Side chain replacements in a minibinder for a SpoU-type methyltransferase

The target is a SpoU-type tRNA/rRNA methyltransferase domain-containing protein from the bacterial candidate phyla.

Target sequence: MRRRWCGCHRRDVRIARLYNARMSRHIILFAHNIRSLWNIGALFRSCDCFAVEKLILSGYTATPPRREIAKTALGADEWIPWEKVENPQSAIQQLSNEGWKIVALEQSKRSIALQEYSPPEKTCLIVGHEVLGVPEEILKLCDDVVHIPMLGKKKSLNVSVAAGIALHHLRSYNHD

Starting binder, 79 residues: MREYTDEELDRMTEAEIIALIRELALLAGPSADEAYEIMVSMWNSYKSSHSPAEIVAAMRIEVENMLREQAEAEEEEEQ

Predicted structure:
Amino acid sequence: MRRRWCGCHRRDVRIARLYNARMSRHIILFAHNIRSLWNIGALFRSCDCFAVEKLILSGYTATPPRREIAKTALGADEWIPWEKVENPQSAIQQLSNEGWKIVALEQSKRSIALQEYSPPEKTCLIVGHEVLGVPEEILKLCDDVVHIPMLGKKKSLNVSVAAGIALHHLRSYNHD
Amino acid sequence: MREYTDEELDRMTEAEIIALIRELALLAGPSADEAYEIMVSMWNSYKSSHSPAEIVAAMRIEVENMLREQAEAEEEEEQ
């Protein structure tokens, strides 16, 4: 599917957008190479819960409508604006030009602990493949890289869980 | 389908990896065409930063996930 699917609906989304217009912080979630349809649906649900403006789907990430996405999205895939992008690098550069800070959720040499990160007013959060992470070509375009410290024996989290934790931090951070 | 050691995978040429991807994709059954496209995309996205063995291991996980998702969808349609 070359062109992106526009799933924006005006009913419930309009009410949520009016509430979000009073917030000081704006968030886009950018999901690149998410393979699991269950994780995509969970990402939609987290976007609804944390008032994310748009979910951008990139790479081989599947899009609505899919039954498996709907099962975990619980309707959010019909409410949250989303689009599929063909060229992630161009999409990221465009967001940067519009004043978005591009932040990858990834463990890397330059990543900082999420709890130490002071998010700007406009944040585009990038999450990547469940096992392989965010490709280096995408990481090179990011302004910041953040990670969630793992304190136990397991060294990774499910991507939808990690995204929820990061979105909560971005939404709840108090500059004042 | 033959199992390969990590060392065998890491010695494969790109042509050999693509051939392996075709074999792996067939394991996804009705989803084989979709699985093939996803796995080629995974290879191209990660080959510069990950070993062939790491990428192929992720591909096997993706096939298992696709088969599980398909089985669950079929169960729901039978009700």
């Amino acid at each position: 599917m070359r062109r992106r699917w526009c799933g924006c609906h005006r009913r419930d989304v309009r009410i949520a957008r009016l509430y979000n217009a009073r917030m000081s912080r704006h968030i886009i979630l950018f999901a690149h190479n998410i393979r699991s349809l269950w994780n995509i649906g969970a990402l939609f649900r987290s976007c609804d819960c944390f008032a994310v403006e748009k979910l951008i789907l990139s790479g081989y990430t599947a899009t609505p409508p899919r039954r498996e996405i709907a099962k975990t999205a619980l309707g959010a895939d019909e409410w949250i604006p989303w689009e599929k992008v063909e060229n992630p690098q161009s999409a990221i550069q465009q967001l940067s030009n519009e004043g978005w800070k591009i932040v990858a959720l990834e463990q890397s040499k330059r990543s900082i602990a999420l709890q130490e990160y002071s998010p700007p007013e406009k944040t585009c959060l990038i999450v990547g493949h469940e096992v392989l992470g965010v490709p280096e070509e995408i990481l090179k375009l990011c302004d910041d890289v953040v990670h969630i410290p793992m304190l136990g024996k397991k060294k990774s989290l499910n991507v939808s869980v990690a995204a929820g934790i990061a979105l909560h931090h971005l939404r709840s951070y108090n500059h004042d | 389908m033959r199992e390969y050691t990590d060392e065998e995978l890491d010695r494969m040429t790109e042509a050999e990896i693509i051939a392996l991807i075709r074999e792996l994709a067939l394991l996804a059954g009705p989803s084989a065409d979709e699985a093939y496209e996803i796995m080629v995309s995974m290879w191209n996205s990660y080959k510069s930063s990950h070993s062939p063995a790491e990428i192929v291991a992720a591909m096997r996980i993706e096939v298992e996930n696709m088969l599980r998702e398909q089985a669950e969808a079929e169960e729901e349609e039978e009700q």

Every structure and outcome here comes from computational prediction, and none has been confirmed by experiment.

With E62N installed in the first trial, the binder is predicted to match the template, the best design so far. In the binder's fourth helix, E62 forms a salt bridge with target R35 and a hydrogen bond to target H129, close to the like charge of target E130. Asparagine keeps only R35, through packing and a hydrogen bond. Lost attraction and relieved repulsion may cancel, and the starting design stays.

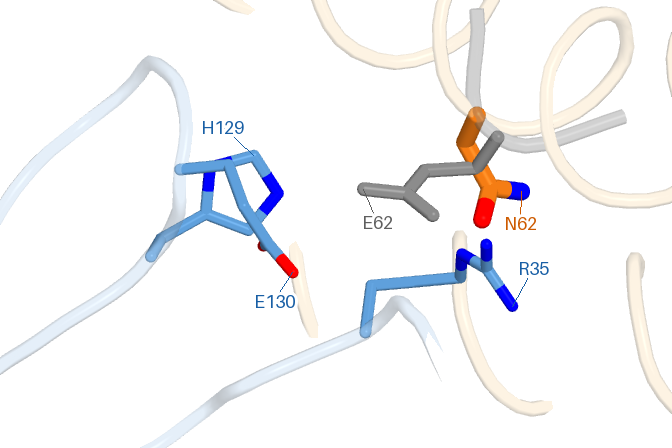
E62N beside target R35, H129 and E130, with the old side chain gray, the new one orange and target residues blue. These views use one predicted model apiece and draw its polar contacts as dashes; a bond that most other predictions lack is treated as absent in the text.

For I38L/E54D/A58D/E77I, predicted binding heads sharply downward. In the template, I38 rests on target R35 and Y60, E54 grazes L132, A58 sits against V131 and L132, and E77 pairs with R67. The variant has no reliable placement on the target. A charge beside greasy V131 and L132 is one suspect, though no replacement is isolated.

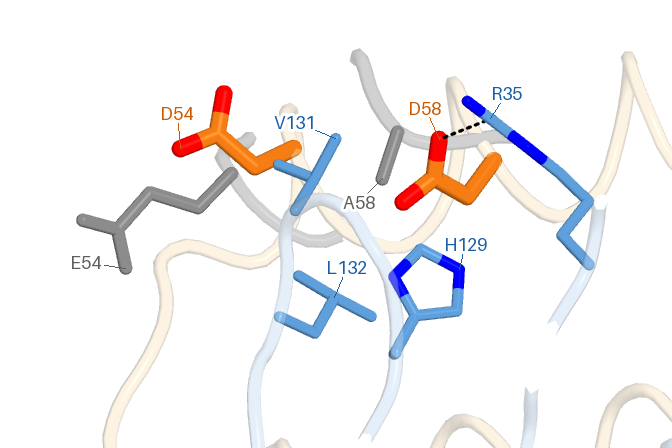
A58D and E54D with target R35, H129, V131 and L132.

E62P/N65Q/E76P/E77Q may render the binder less potent than the template, according to the prediction. It removes the acids that pair with target R35, R67 and K71, while N65 only skims R35. It also puts prolines, which lack the backbone NH a helix relies on, into the fourth helix. Either could matter, but the binding arrangement is too uncertain to say.

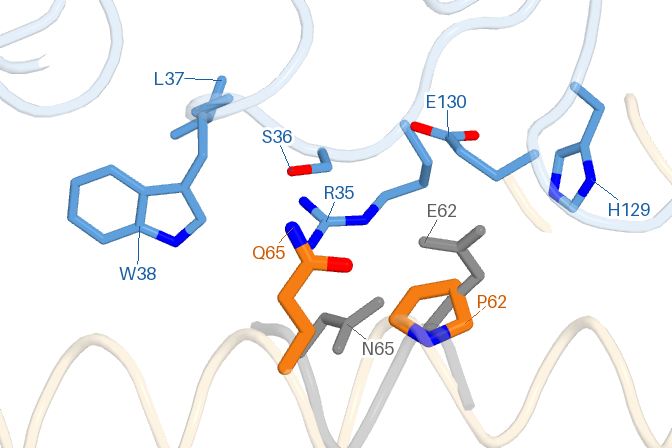
E62P and N65Q overlaid on the template's pose, with target R35, S36, L37, W38, H129 and E130.

Y46D/E54I/N65D/E72L is worth a look, because it greatly impairs predicted binding. Binder E54, N65 and E72 hardly reach the target, but Y46, in the third helix, lies against target H129, L132, G133 and P135 and hydrogen bonds to N33 and the G133 backbone. No dependable complex emerges. Trading that broad ring for a small acid is a plausible cause, though it is not tested alone.

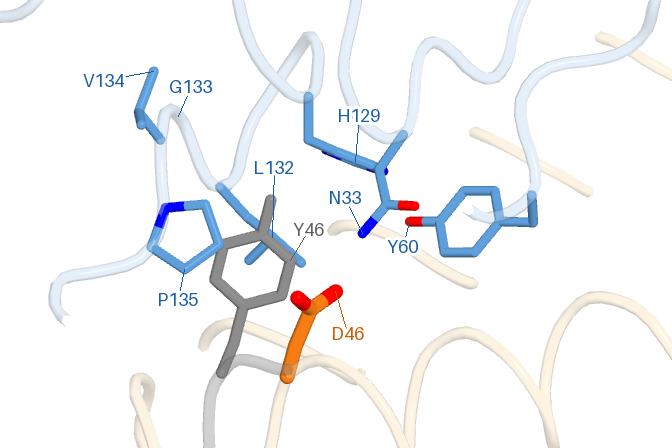
Y46D with target N33, Y60, H129, L132, G133, V134 and P135.

With E62K installed, the binder is expected to be far inferior. The model cannot place it with confidence, so the new contacts are unknown. Since neutral asparagine is tolerated here, the likely trouble is lysine's positive charge facing target R35, perhaps along with its length.

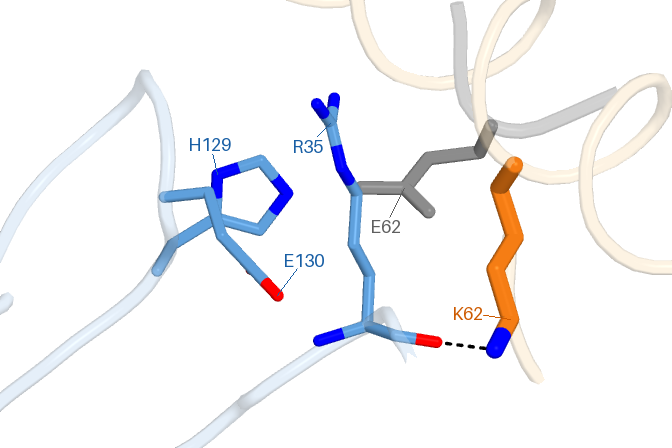
E62K with target R35, H129 and E130.

For A73V, the computed direction is steeply upward. Alanine, late in the fourth helix, offers a backbone hydrogen bond to target R67. Valine instead packs against target E68, and binder S45 gains a hydrogen bond to target N33. The extra methyl groups may fill space against the target helix and settle the whole binder. A73V joins the template.

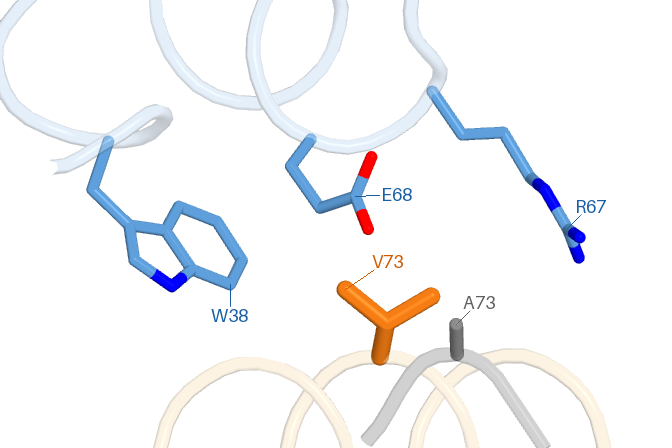
A73V with target W38, R67 and E68.

M66I may make the binder far less potent in the model. Methionine lies against target R35, while isoleucine finds no lasting partner. Binder Y46 also loses its packing on target G133, E62 its hydrogen bond to H129, and E69 its salt bridge with R35. In this template, the shorter, branched side chain seems to seat the helix differently.

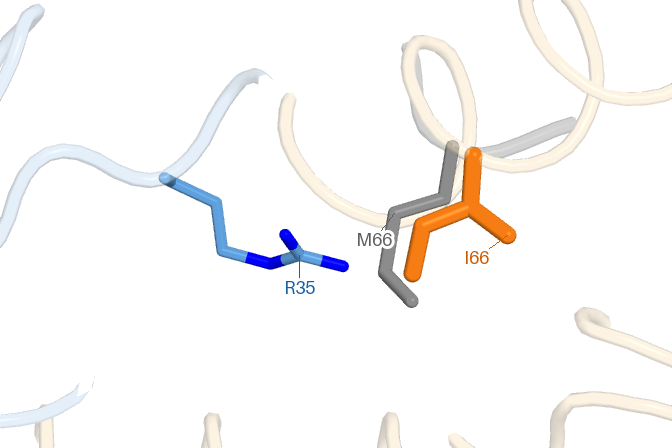
M66I with target R35.

E62D deserves a look, because it improves predicted binding. Aspartate keeps the packing on target R35 and the hydrogen bond to H129, but gives up the salt bridge and sits near E130's like charge. Binder E69 gains a hydrogen bond to the target W38 backbone, while S45 loses its bond to N33. These contacts do not clearly explain the gain, though a shorter acid may let the helix sit better. E62D is carried forward.

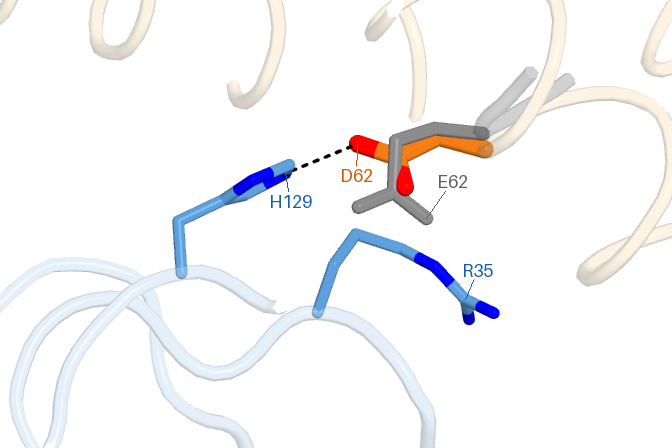
E62D with target R35 and H129.

With R68P/E69K/Q70D/E72Y installed, the binder is predicted to be much poorer. Binder R68 and Q70 are marginal contacts, but E69 pairs with target R35 and hydrogen bonds to S36 and the backbone of L37 and W38, while E72 meets W38 and K71. None of the new residues holds a contact, and despite some gains elsewhere, binder E34, I38 and S41 lose contacts too. Both the charge reversal and the mid-helix proline could contribute.

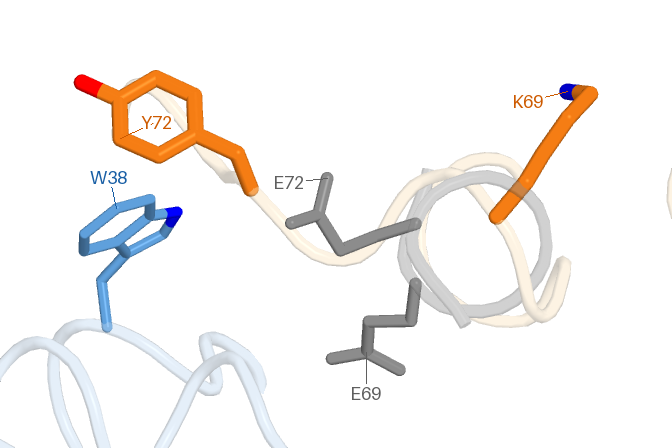
E69K and E72Y with target W38, the old binder overlaid on the new pose.

M42F/Y46E/M66W/E76T sends modelled binding far downward. It enlarges M42, which lies on target Y60 and H129, and M66, which lies on R35. It also removes the Y46 ring and the salt bridge from E76 to target K71. Crowding and lost packing are both possible, but without a trustworthy pose the causes cannot be separated.

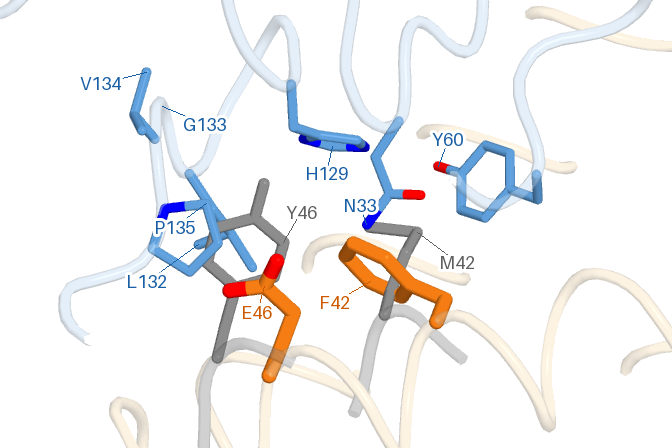
Y46E and M42F with target N33, Y60, H129, L132, G133, V134 and P135.

P30D/H50Y/N65R/M66I may render the binder more potent, the prediction suggests. Position 30 has no steady target contact either way. In a binder loop, Y50 keeps histidine's packing on target L132 and adds a hydrogen bond to its backbone. R65 reaches target S36, and I66 packs on both R35 and L37. That apparently outweighs E69 losing its R35 salt bridge and L37 packing, and E72 its packing on K71. All four replacements enter the template, with the credit shared. M66I alone was predicted to hurt an earlier template, so its effect seems to depend on its neighbors.

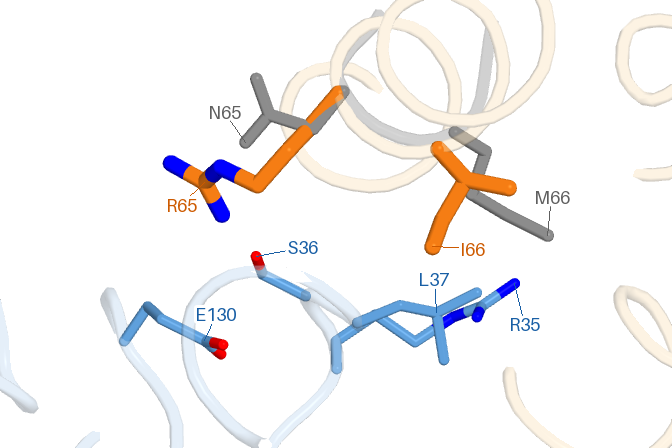
M66I and N65R with target R35, S36, L37 and E130.

S41A is worth a look, because it leaves predicted binding about where it is. By now this third-helix serine only brushes target Y60, and alanine does the same. Binder Y46 regains a hydrogen bond to target N33, without evident benefit. The serine hydroxyl seems dispensable, and the template is unchanged.

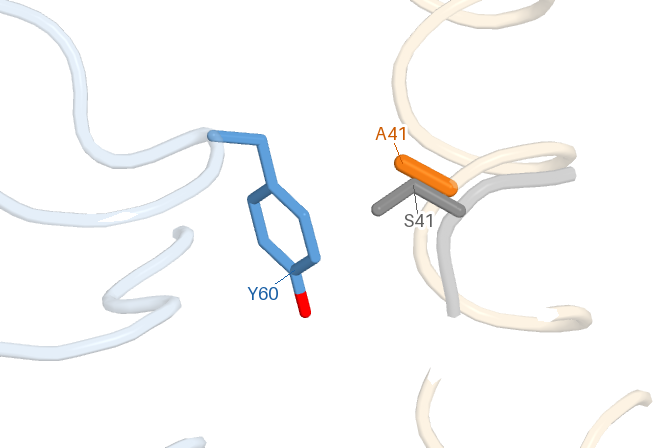
S41A with target Y60.

With E69R installed, the binder is expected to be far weaker. Glutamate hydrogen bonds to target S36 and the backbone of L37 and W38, where a target helix begins. Exposed NH groups at a helix's start welcome a negatively charged acceptor. Arginine is a bulky, positive donor, which probably explains why no convincing complex is found.

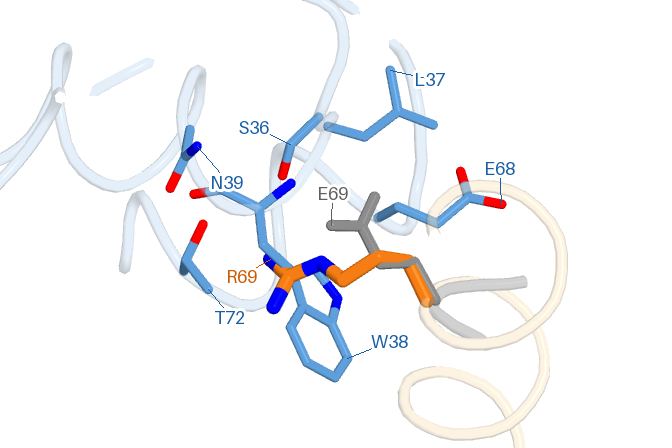
E69R overlaid on the template's pose, with target S36, L37, W38, N39, E68 and T72.

For Y50A, the predicted trend is strongly downward. Tyrosine covers target L132 and hydrogen bonds to its backbone, while alanine scarcely reaches it. Binder I61 also slips off target V131, and regained contacts from D62 to R35 and E69 to L37 do not compensate. A large side chain seems necessary to hold this target loop.

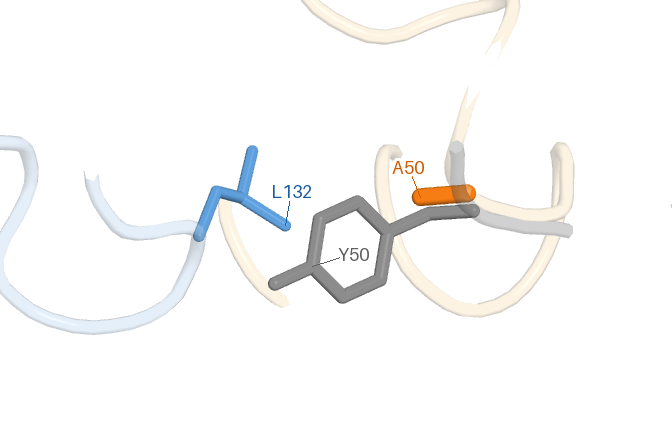
Y50A with target L132.

E76S may leave the binder about equally potent, by the model's estimate. The salt bridge to target K71 gives way to a glancing touch. Near the binder's tail, this pair is probably exposed to water, where salt bridges often add little. The template keeps E76.

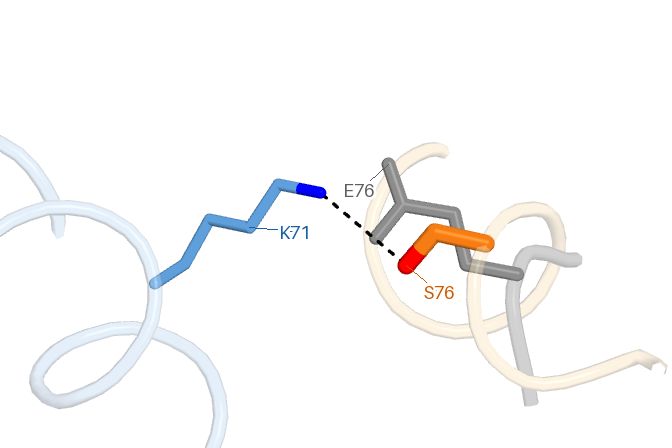
E76S with target K71.

Y50R/I61M/I66V/E69Y merits a look, because it severely impairs computed binding. R50 preserves tyrosine's contacts with target L132, and M61 still packs on V131. V66, however, lets go of target L37 and only grazes R35, while Y69 abandons the S36 to W38 site for E68. Binder R65 and E72 lose their packing there too. Losing the acid at 69 is a likely contributor, given E69R, but is not isolated here.

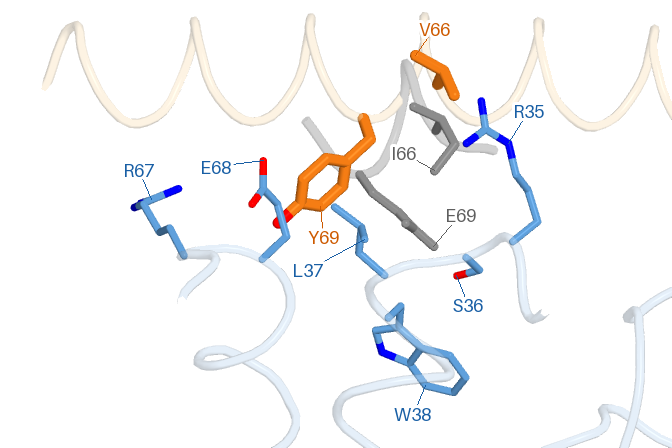
E69Y and I66V with target R35, S36, L37, W38, R67 and E68.

With A58L installed, the binder is predicted to be far inferior. Leucine still packs on target V131 and L132, but binder I61 loses V131 and I38 loses R35. Binder D62 gains a salt bridge to target R35, while R65 moves against that same positive charge. The extra bulk appears to wedge the helix out of position, so alanine stays.

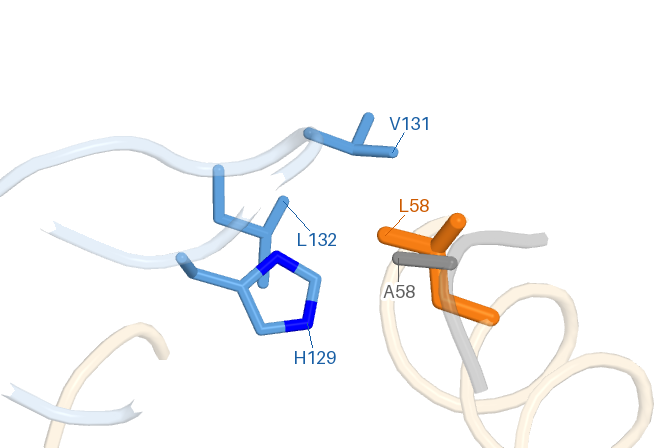
A58L with target H129, V131 and L132.

The best design overall carries P30D/H50Y/E62D/N65R/M66I/A73V. It has a confidently modelled interface and is predicted to bind far better than the starting design.

Final sequence: MREYTDEELDRMTEAEIIALIRELALLAGDSADEAYEIMVSMWNSYKSSYSPAEIVAAMRIDVERILREQAEVEEEEEQ

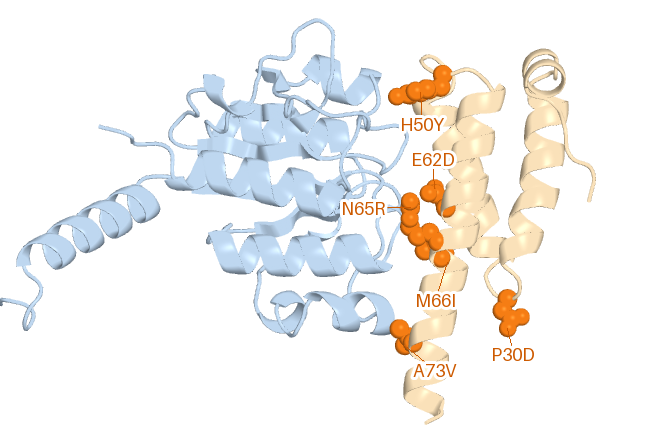
The whole final complex, with the target pale blue, the binder pale orange and side chains that differ from the start as orange spheres.

Against the target loop from H129 to P135, the predictions favor a large side chain at binder position 50, where tyrosine packs and bonds to the backbone, and a small one at 58. Binder Y46 and I61 complete that surface, with I38 and M42 covering target Y60. Y46 looks worth keeping, though it is only ever replaced alongside other residues.

Around target R35 to W38, they favor glutamate at binder position 69 to cap the helix and aspartate at 62 between R35 and H129. R65 and I66 suit this region as part of their group of replacements. Valine at 73, against target R67 and E68, brings the largest predicted gain from a single replacement, while positions 41 and 76 appear forgiving.

The predictions argue against positive charge at 62 or 69, bulk at 58, alanine at 50 and, less certainly, proline in the fourth helix. On this target, they tend to reward snug packing and backbone hydrogen bonds more than added salt bridges.